Side chains at the interface of a nanobody and a UPF0102 protein

The surface this nanobody covers is built from a helical face, adjoining strands and several loops of its target, the bacterial UPF0102 protein A2776_01395. Nothing here has been measured: the structures and the effects on binding all come from a predictive model.

Target sequence: MRIVNPVAVLGENFACEYLKNKKYKIIERNFRKKYEEIDIIAVQGSTLVFIEVKARTSGSFGSPFEGISSSKLRHLVQLAQFYKLLHPNLPDNMRIDAIGVTWSNNNNPQIEHLENISGF

Starting nanobody: QVQLVETGGGLVQAGGSLRLSCAASGNISGLPIMGWYRQAPGKQRELVAAIDSSGTIEYADSVQGRFTISRDNAKNAVYLQMNSLTPEDTAVYFCNALLIRRGIGFRTNSYWGQGTQVTVSS

This is the structural model for those sequences.
């Protein structure tokens, strides 16, 4: 039985709904290789988008994205290439995004979306 | 441009072994994923094995346990040790490299070798 972090699962669900409302087509969730995972894989127009989701409660200060290191980004780029190798018919243009989900007391999450964080 | 050259194909009896080699040359940059595909007559090209620069590996189910992929990052070379060969392994084997190119985000360009014939006789 896999142990799942409930806050992370809820955050991913909110991120998926946000992306659908923005006309993204969700392709896959929780793609894993070795010790790395891509939380959400989607298509926006002709771009294959790999999304890292960061969820937290409103009691935390600072950016939800502070935990995304340059080493993590390099691993995500490699994992995205591996995904494209396995799915050659998906778009050739790719980007890595981050979505922060911050829970408030009223259960209405705040969403922050940073596009194209992979190195530029 | 990137050029890929395969060697090591040939004719072998069932149960035998072959070792394929592929060397990449030219304008190589980034963190390439390299690997092997094969195409038997009348079939679509299929992935056999792939390996990234950190050593993360993928094998097709049909070759798991019999084939071993490895790489030499300094030489930009990838190798496929093929053991316990059967006639179903008969195909043209193609080396492949995926390289990162810059774009709005990034893109992956795919480069292919000319292929090397592997024939497994019963």
């Amino acid at each position: 039985m896999r142990i799942v972090n409930p806050v992370a699962v809820l955050g991913e669900n909110f991120a998926c709904e946000y992306l659908k409302n923005k006309k993204y087509k969700i392709i896959e969730r929780n793609f894993r290789k070795k010790y790395e995972e891509i939380d959400i894989i989607a298509v926006q127009g002709s771009t294959l988008v790999f999304i890292e989701v960061k969820a937290r409660t409103s009691g935390s200060f600072g950016s939800p994205f502070e935990g995304i290191s340059s080493s993590k980004l390099r691993h995500l780029v490699q994992l995205a290439q591996f995904y494209k190798l396995l799915h050659p018919n998906l778009p050739d243009n790719m980007r890595i995004d981050a979505i922060g989900v911050t829970w408030s007391n009223n259960n209405n999450p705040q969403i922050e979306h940073l596009e194209n964080i992979s190195g530029f | 441009q990137v050029q890929l050259v395969e060697t090591g194909g040939g004719l072998v009896q069932a149960g035998g072994s072959l070792r394929l080699s592929c060397a990449a040359s030219g304008n190589i940059s980034g963190l390439p994923i390299m690997g092997w595909y094969r195409q038997a007559p009348g079939k679509q090209r299929e992935l056999v094995a792939a390996i990234d620069s950190s050593g993360t590996i993928e094998y097709a189910d049909s070759v798991q346990g019999r084939f071993t992929i490895s790489r030499d990052n300094a030489k930009n070379a990838v190798y496929l040790q093929m053991n316990s060969l059967t006639p179903e392994d008969t195909a043209v084997y193609f080396c492949n490299a995926l390289l990162i190119r810059r774009g709005i985000g990034f893109r992956t360009n795919s480069y292919w070798g000319q292929g090397t014939q592997v024939t497994v006789s019963s």

Numbering runs sequentially along each chain, with no antibody scheme. The nanobody's CDR1 and CDR2 lie against the target helix around Gln81, Phe82 and Leu85, while CDR3 reaches the strand from Met94 to Ile96. Each variant is built on the current lead, initially this starting design, and judged against it.

We begin with L98Y and R102V in CDR3, where Leu98 rests on the target's Leu85 and Arg102 on its Phe120. The pair is predicted to diminish binding sharply. The model finds no reliable pose, so there are no new contacts to inspect. A rigid ring at 98 may fit poorly, or valine may be too short to reach Phe120.

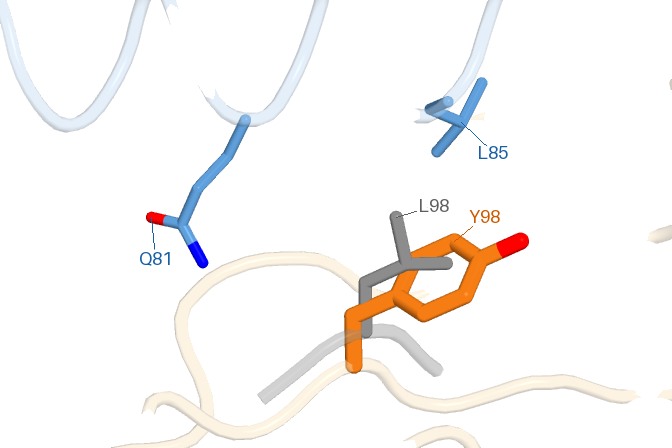
L98Y near target Gln81 and Leu85, with the old side chain gray, the new one orange and target residues blue. Throughout, dashed lines are the polar contacts of just the one model drawn; the discussion ignores those that don't recur across predictions.

The next variant combines T56F and G105I. Thr56 in CDR2 lies against the target's Lys33 and Phe82, and Gly105 in CDR3 only grazes its Met94 and Asn116. By the model, this nanobody is far less likely to bind. Its placement is uncertain. Phenylalanine could crowd the space at 56, or isoleucine, which branches next to the backbone, could strain CDR3.

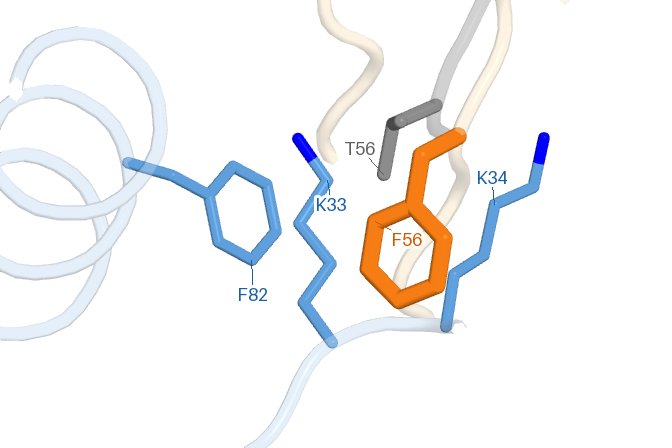
T56F beside target Lys33, Lys34 and Phe82.

I104L and F106L both put leucine into CDR3. The backbone of Ile104 hydrogen-bonds to target Asn116, while Phe106 sits against target Val77, Met94, Arg95 and Ile96 and shares a backbone hydrogen bond with Met94. The combination is computed to be unfavorable. Leu106 keeps that bond but loses Val77 and Arg95, and Leu104 hardly meets Asn116. The nanobody's Ser53 also loses its hydrogen bond to target Gln78. These losses may outweigh new contacts from its Thr108 to target Lys84 and Asp92.

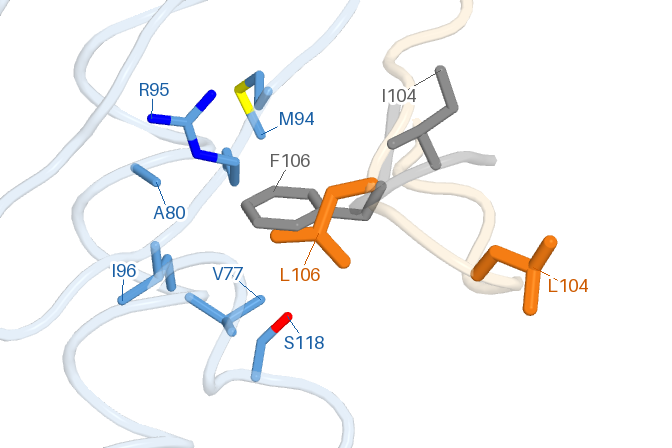
F106L and I104L, with target Val77, Met94, Arg95 and Ile96.

Now F106L is paired with G105Y, replacing the same well-surrounded phenylalanine and the glycine that skims target Met94 and Asn116. This is predicted to boost binding, and the variant becomes the current lead. Tyr105 lies against Asn116, Leu106 keeps the backbone bond to Met94, and the nanobody's Thr56, Ile100 and Thr108 pick up target Lys34, Met94 and Lys84, respectively. Since Leu106 again touches less than phenylalanine did, the added tyrosine surface is the likelier source of the gain, though neither substitution is tested alone.

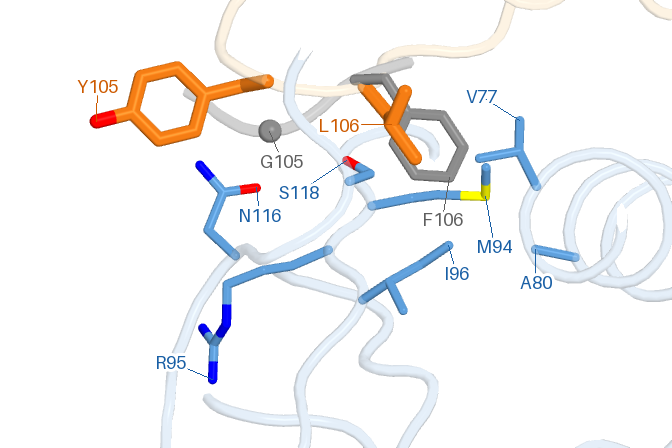
F106L and G105Y, with target Val77, Met94, Arg95, Ile96 and Asn116.

D52S and E58M remove two negative charges from CDR2. Asp52 contacts the target's Phe82, and Glu58 lies on its Phe82 and Leu86 while forming a salt bridge with its Lys33. Predicted binding diminishes greatly. Met58 keeps the same neighbors but cannot pair with the lysine's charge, and Ser52 only brushes Phe82. The lost salt bridge is a plausible cause, which new hydrogen bonds from the nanobody's Ser54 and Thr56 to target Gln78 apparently cannot offset.

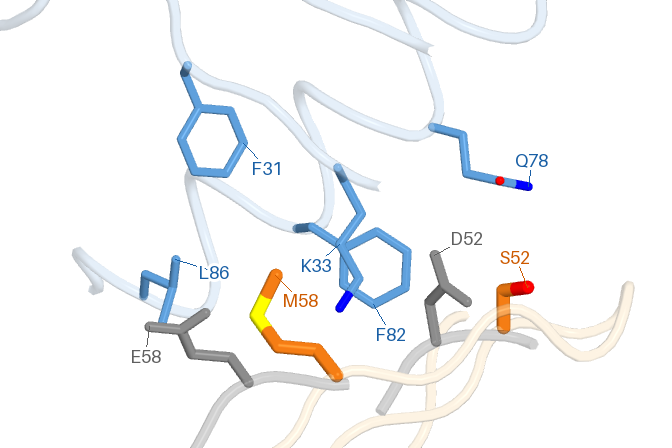
E58M and D52S near target Lys33, Gln78, Phe82 and Leu86.

Consider R102D with Y105H. In the current lead, Arg102 just reaches target Phe120, and Tyr105 leans on target Asn116. The result is computed to be highly unfavorable, and no dependable pose emerges. Aspartate is a short, charged partner for an aromatic ring, and histidine offers less surface than tyrosine, so either could be responsible.

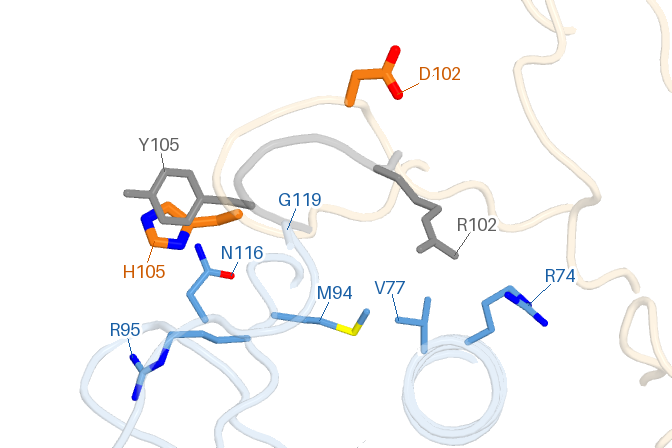
Y105H and R102D, with target Arg74, Val77, Arg95 and Asn116.

D52L and T108R introduce larger side chains. Asp52 meets target Phe82, while Thr108 touches target Lys84 and Met94 and hydrogen-bonds to Asp92, partly backbone to backbone. This variant is much less likely to bind, by the model, which cannot place it with confidence. Arginine would remove the threonine hydroxyl and put a positive charge near Lys84, although leucine at 52 may also contribute.

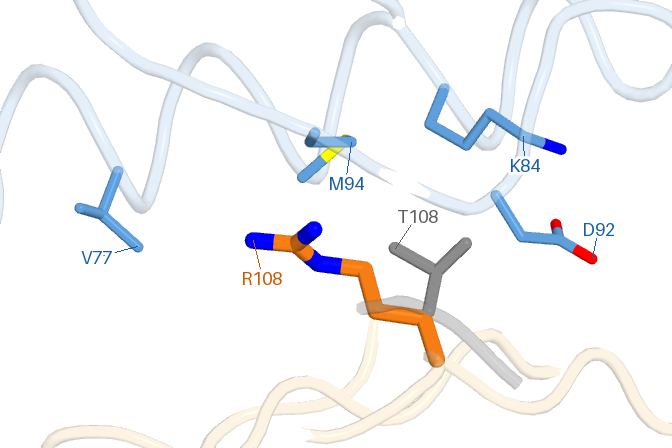
T108R laid onto the earlier design's pose, with target Lys84, Asp92 and Met94.

P32A comes with T108N. Pro32 in CDR1 makes only glancing contact with target Gln81, whereas Thr108 is hydrogen-bonded to target Asp92. A large drop in binding is predicted, with no trustworthy pose. Proline may help shape its loop despite touching so little, and asparagine, though polar, may not reproduce threonine's bonding geometry.

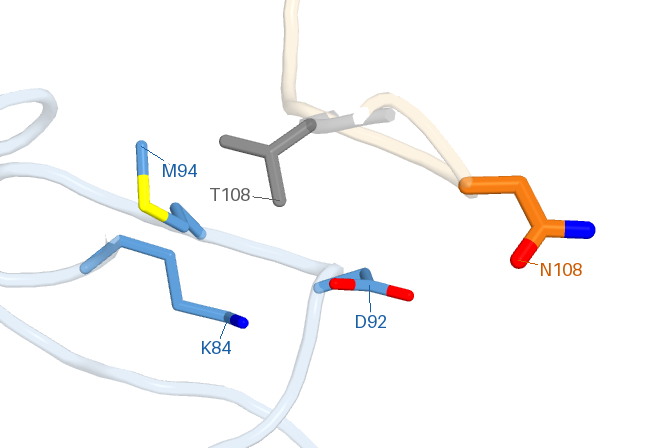
T108N laid onto the earlier design's pose, beside target Lys84, Asp92 and Met94.

T108N is next joined by G103R, changing the threonine at target Asp92 and a CDR3 glycine at the edge of target Phe120. These substitutions are computed to be strongly unfavorable, again leaving the pose unresolved. The shared loss of Thr108 suggests that it matters, but Gly103 could also be needed for the loop to turn.

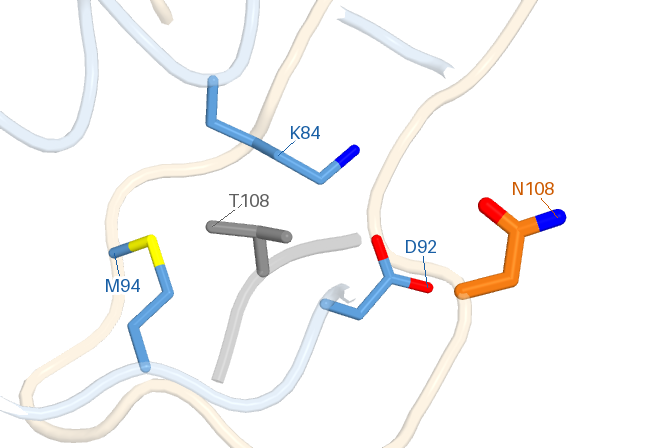
T108N on the earlier design's pose, near target Lys84, Asp92 and Met94.

Take L98R together with L106F. Leu98 now contacts target Gln81, Lys84 and Leu85, with a backbone hydrogen bond to Gln81, and Leu106 contacts target Met94 and Ile96. The model makes this variant more likely to bind, and it takes over as the current lead, retaining Tyr105. The restored Phe106 reaches target Val77, Ala80, Met94, Arg95, Ile96 and Phe120, and the nanobody's Ser53 regains target Gln78. Arg98 keeps only Leu85. Fuller occupation of a largely hydrophobic pocket by Phe106 is an attractive explanation, but the arginine's share is unknown.

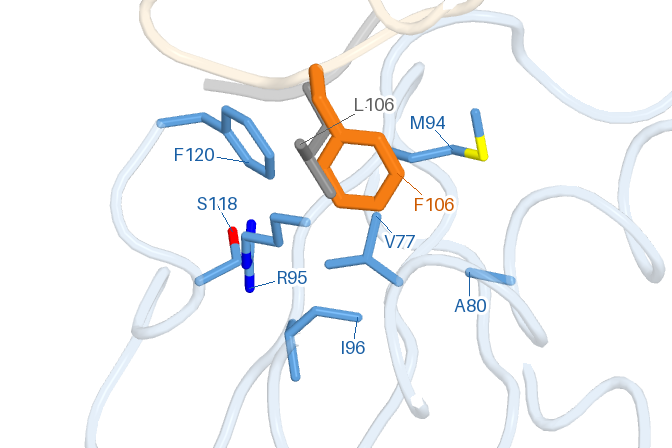
L106F among target Val77, Ala80, Met94, Arg95, Ile96 and Phe120.

E58M and I104A alter the glutamate paired with target Lys33 and the isoleucine whose backbone bonds to target Asn116. Together they are predicted to diminish binding substantially. Ala104 preserves the backbone bond, and Met58 still touches target Lys33, Phe82 and Leu86, but the salt bridge is gone. The nanobody also loses contact between its Arg102 and target Phe120. The repeated decline with Met58 points toward the missing charge, without excluding a cost from alanine.

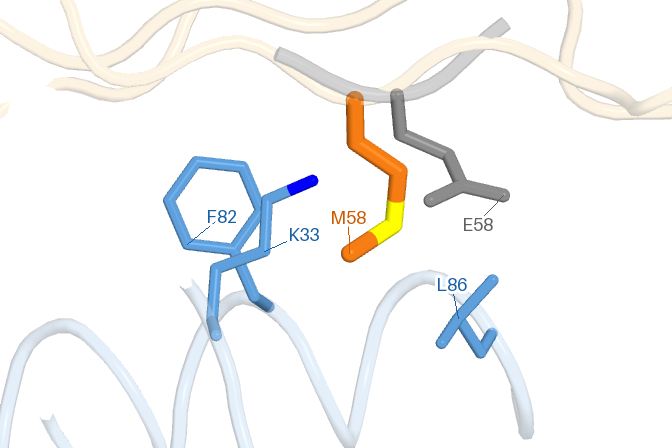
E58M beside target Lys33, Phe82 and Leu86.

I33V and F106L each trim a hydrophobic side chain. The nanobody's Ile33 rests on target Gln81 and Phe82, and Phe106 fills the pocket by target Met94. Binding becomes far less likely, by the model, and no convincing pose remains. Leu106 was compatible with an earlier lead, so the cause may be Val33, or the loosening of both patches at once.

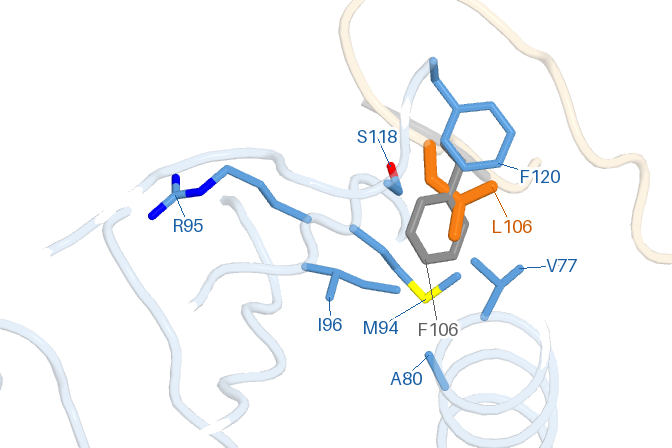
F106L among target Val77, Ala80, Met94, Ile96 and Phe120.

The following variant carries I57T and R102L. Ile57 in CDR2 scarcely contacts target Lys33 and Phe82, and Arg102 lies on target Phe120. Predicted binding is essentially unchanged, and the current lead stays. Thr57 makes a backbone hydrogen bond to Lys33 and Leu102 still meets Phe120, while Phe106 slips away from target Val77 and Ala80. Position 102 seems to need nonpolar reach more than charge, consistent with the earlier results for the shorter valine and aspartate.

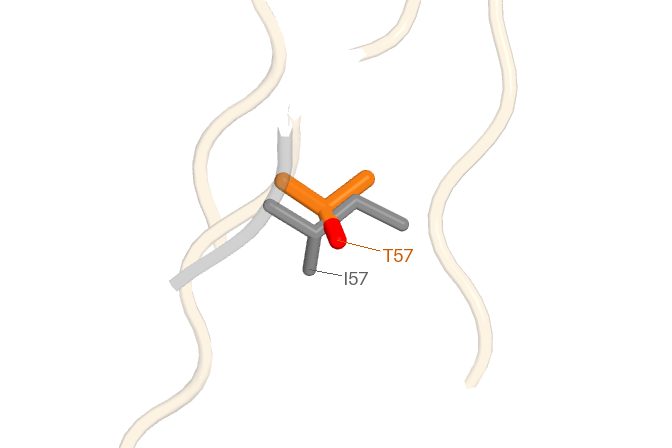
I57T, with no target residue close enough to be drawn.

E58Y and Y105M replace the salt-bridge partner of target Lys33 and a tyrosine that now spans target Thr47, Asn93, Arg95 and Asn116. The computed effect is unfavorable. Tyr58 retains target Phe82 and Leu86 but gives up Lys33, and Met105 retains only Thr47 and Arg95. Both the missing charge and the narrower side chain at 105 could account for this.

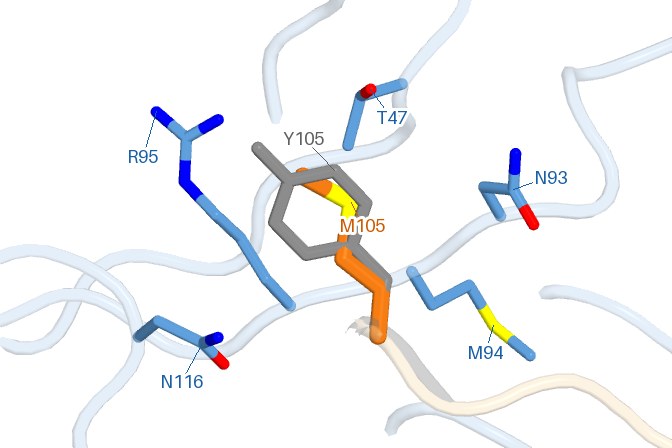
Y105M near target Thr47, Asn93, Arg95 and Asn116.

L99I and F106Y are chemically modest substitutions in CDR3. Leu99 lightly touches target Gln81, and Phe106 occupies the pocket between target Val77, Ile96 and Phe120. The pair is predicted to diminish binding severely, and the model settles on no clear pose. The pocket may lack room or a bonding partner for a hydroxyl, or the branching of Ile99 may disturb the loop.

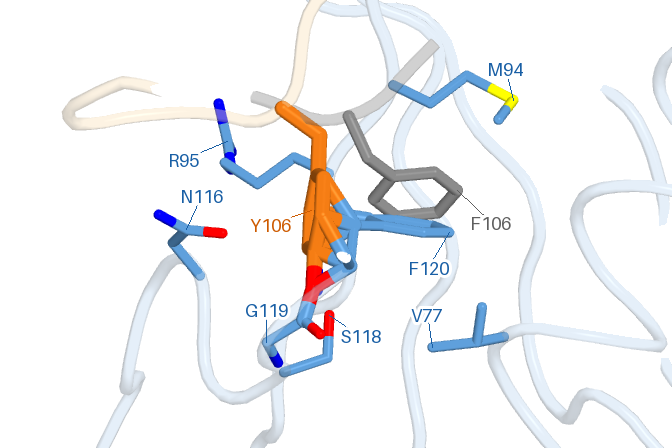
F106Y with target Val77, Met94, Arg95 and Phe120.

The best design overall is the lead produced by L98R and L106F. Because Phe106 is restored, it differs from the start only by L98R and G105Y. It is far more likely to bind than the start, by the model, and its interface is predicted with confidence.

Final nanobody: QVQLVETGGGLVQAGGSLRLSCAASGNISGLPIMGWYRQAPGKQRELVAAIDSSGTIEYADSVQGRFTISRDNAKNAVYLQMNSLTPEDTAVYFCNARLIRRGIYFRTNSYWGQGTQVTVSS

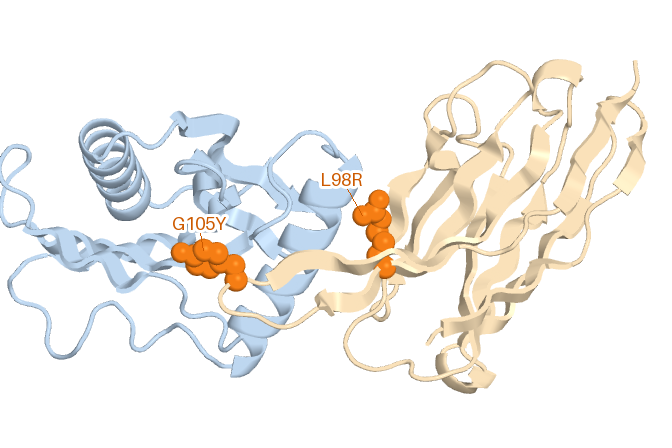
The final complex, with the target pale blue, the nanobody pale orange and side chains that differ from the start as orange spheres.

What does this target want? Since substitutions came in pairs, preferences at single positions remain inferences. In CDR3, the predictions favor phenylalanine at 106 in the hydrophobic pocket, with leucine workable in some settings, and a broad tyrosine at 105 across the target's Arg95 and Asn116. They favor keeping Ile104 and Thr108, along with backbone hydrogen bonds to target Met94 and Asn116. Arginine or leucine at 102 covers target Phe120, and either can sit at 98 against target Leu85. Along the target helix, the predictions favor the nanobody's Ile33 and Asp52, with a negatively charged Glu58 facing target Lys33.

The changes to avoid are those seen only in variants predicted to bind less well: removing the charge at 52 or 58, replacing Ile104 or Thr108, shortening 33 or 102 to valine, and placing an aromatic ring at 56 or 98 or a tyrosine at 106.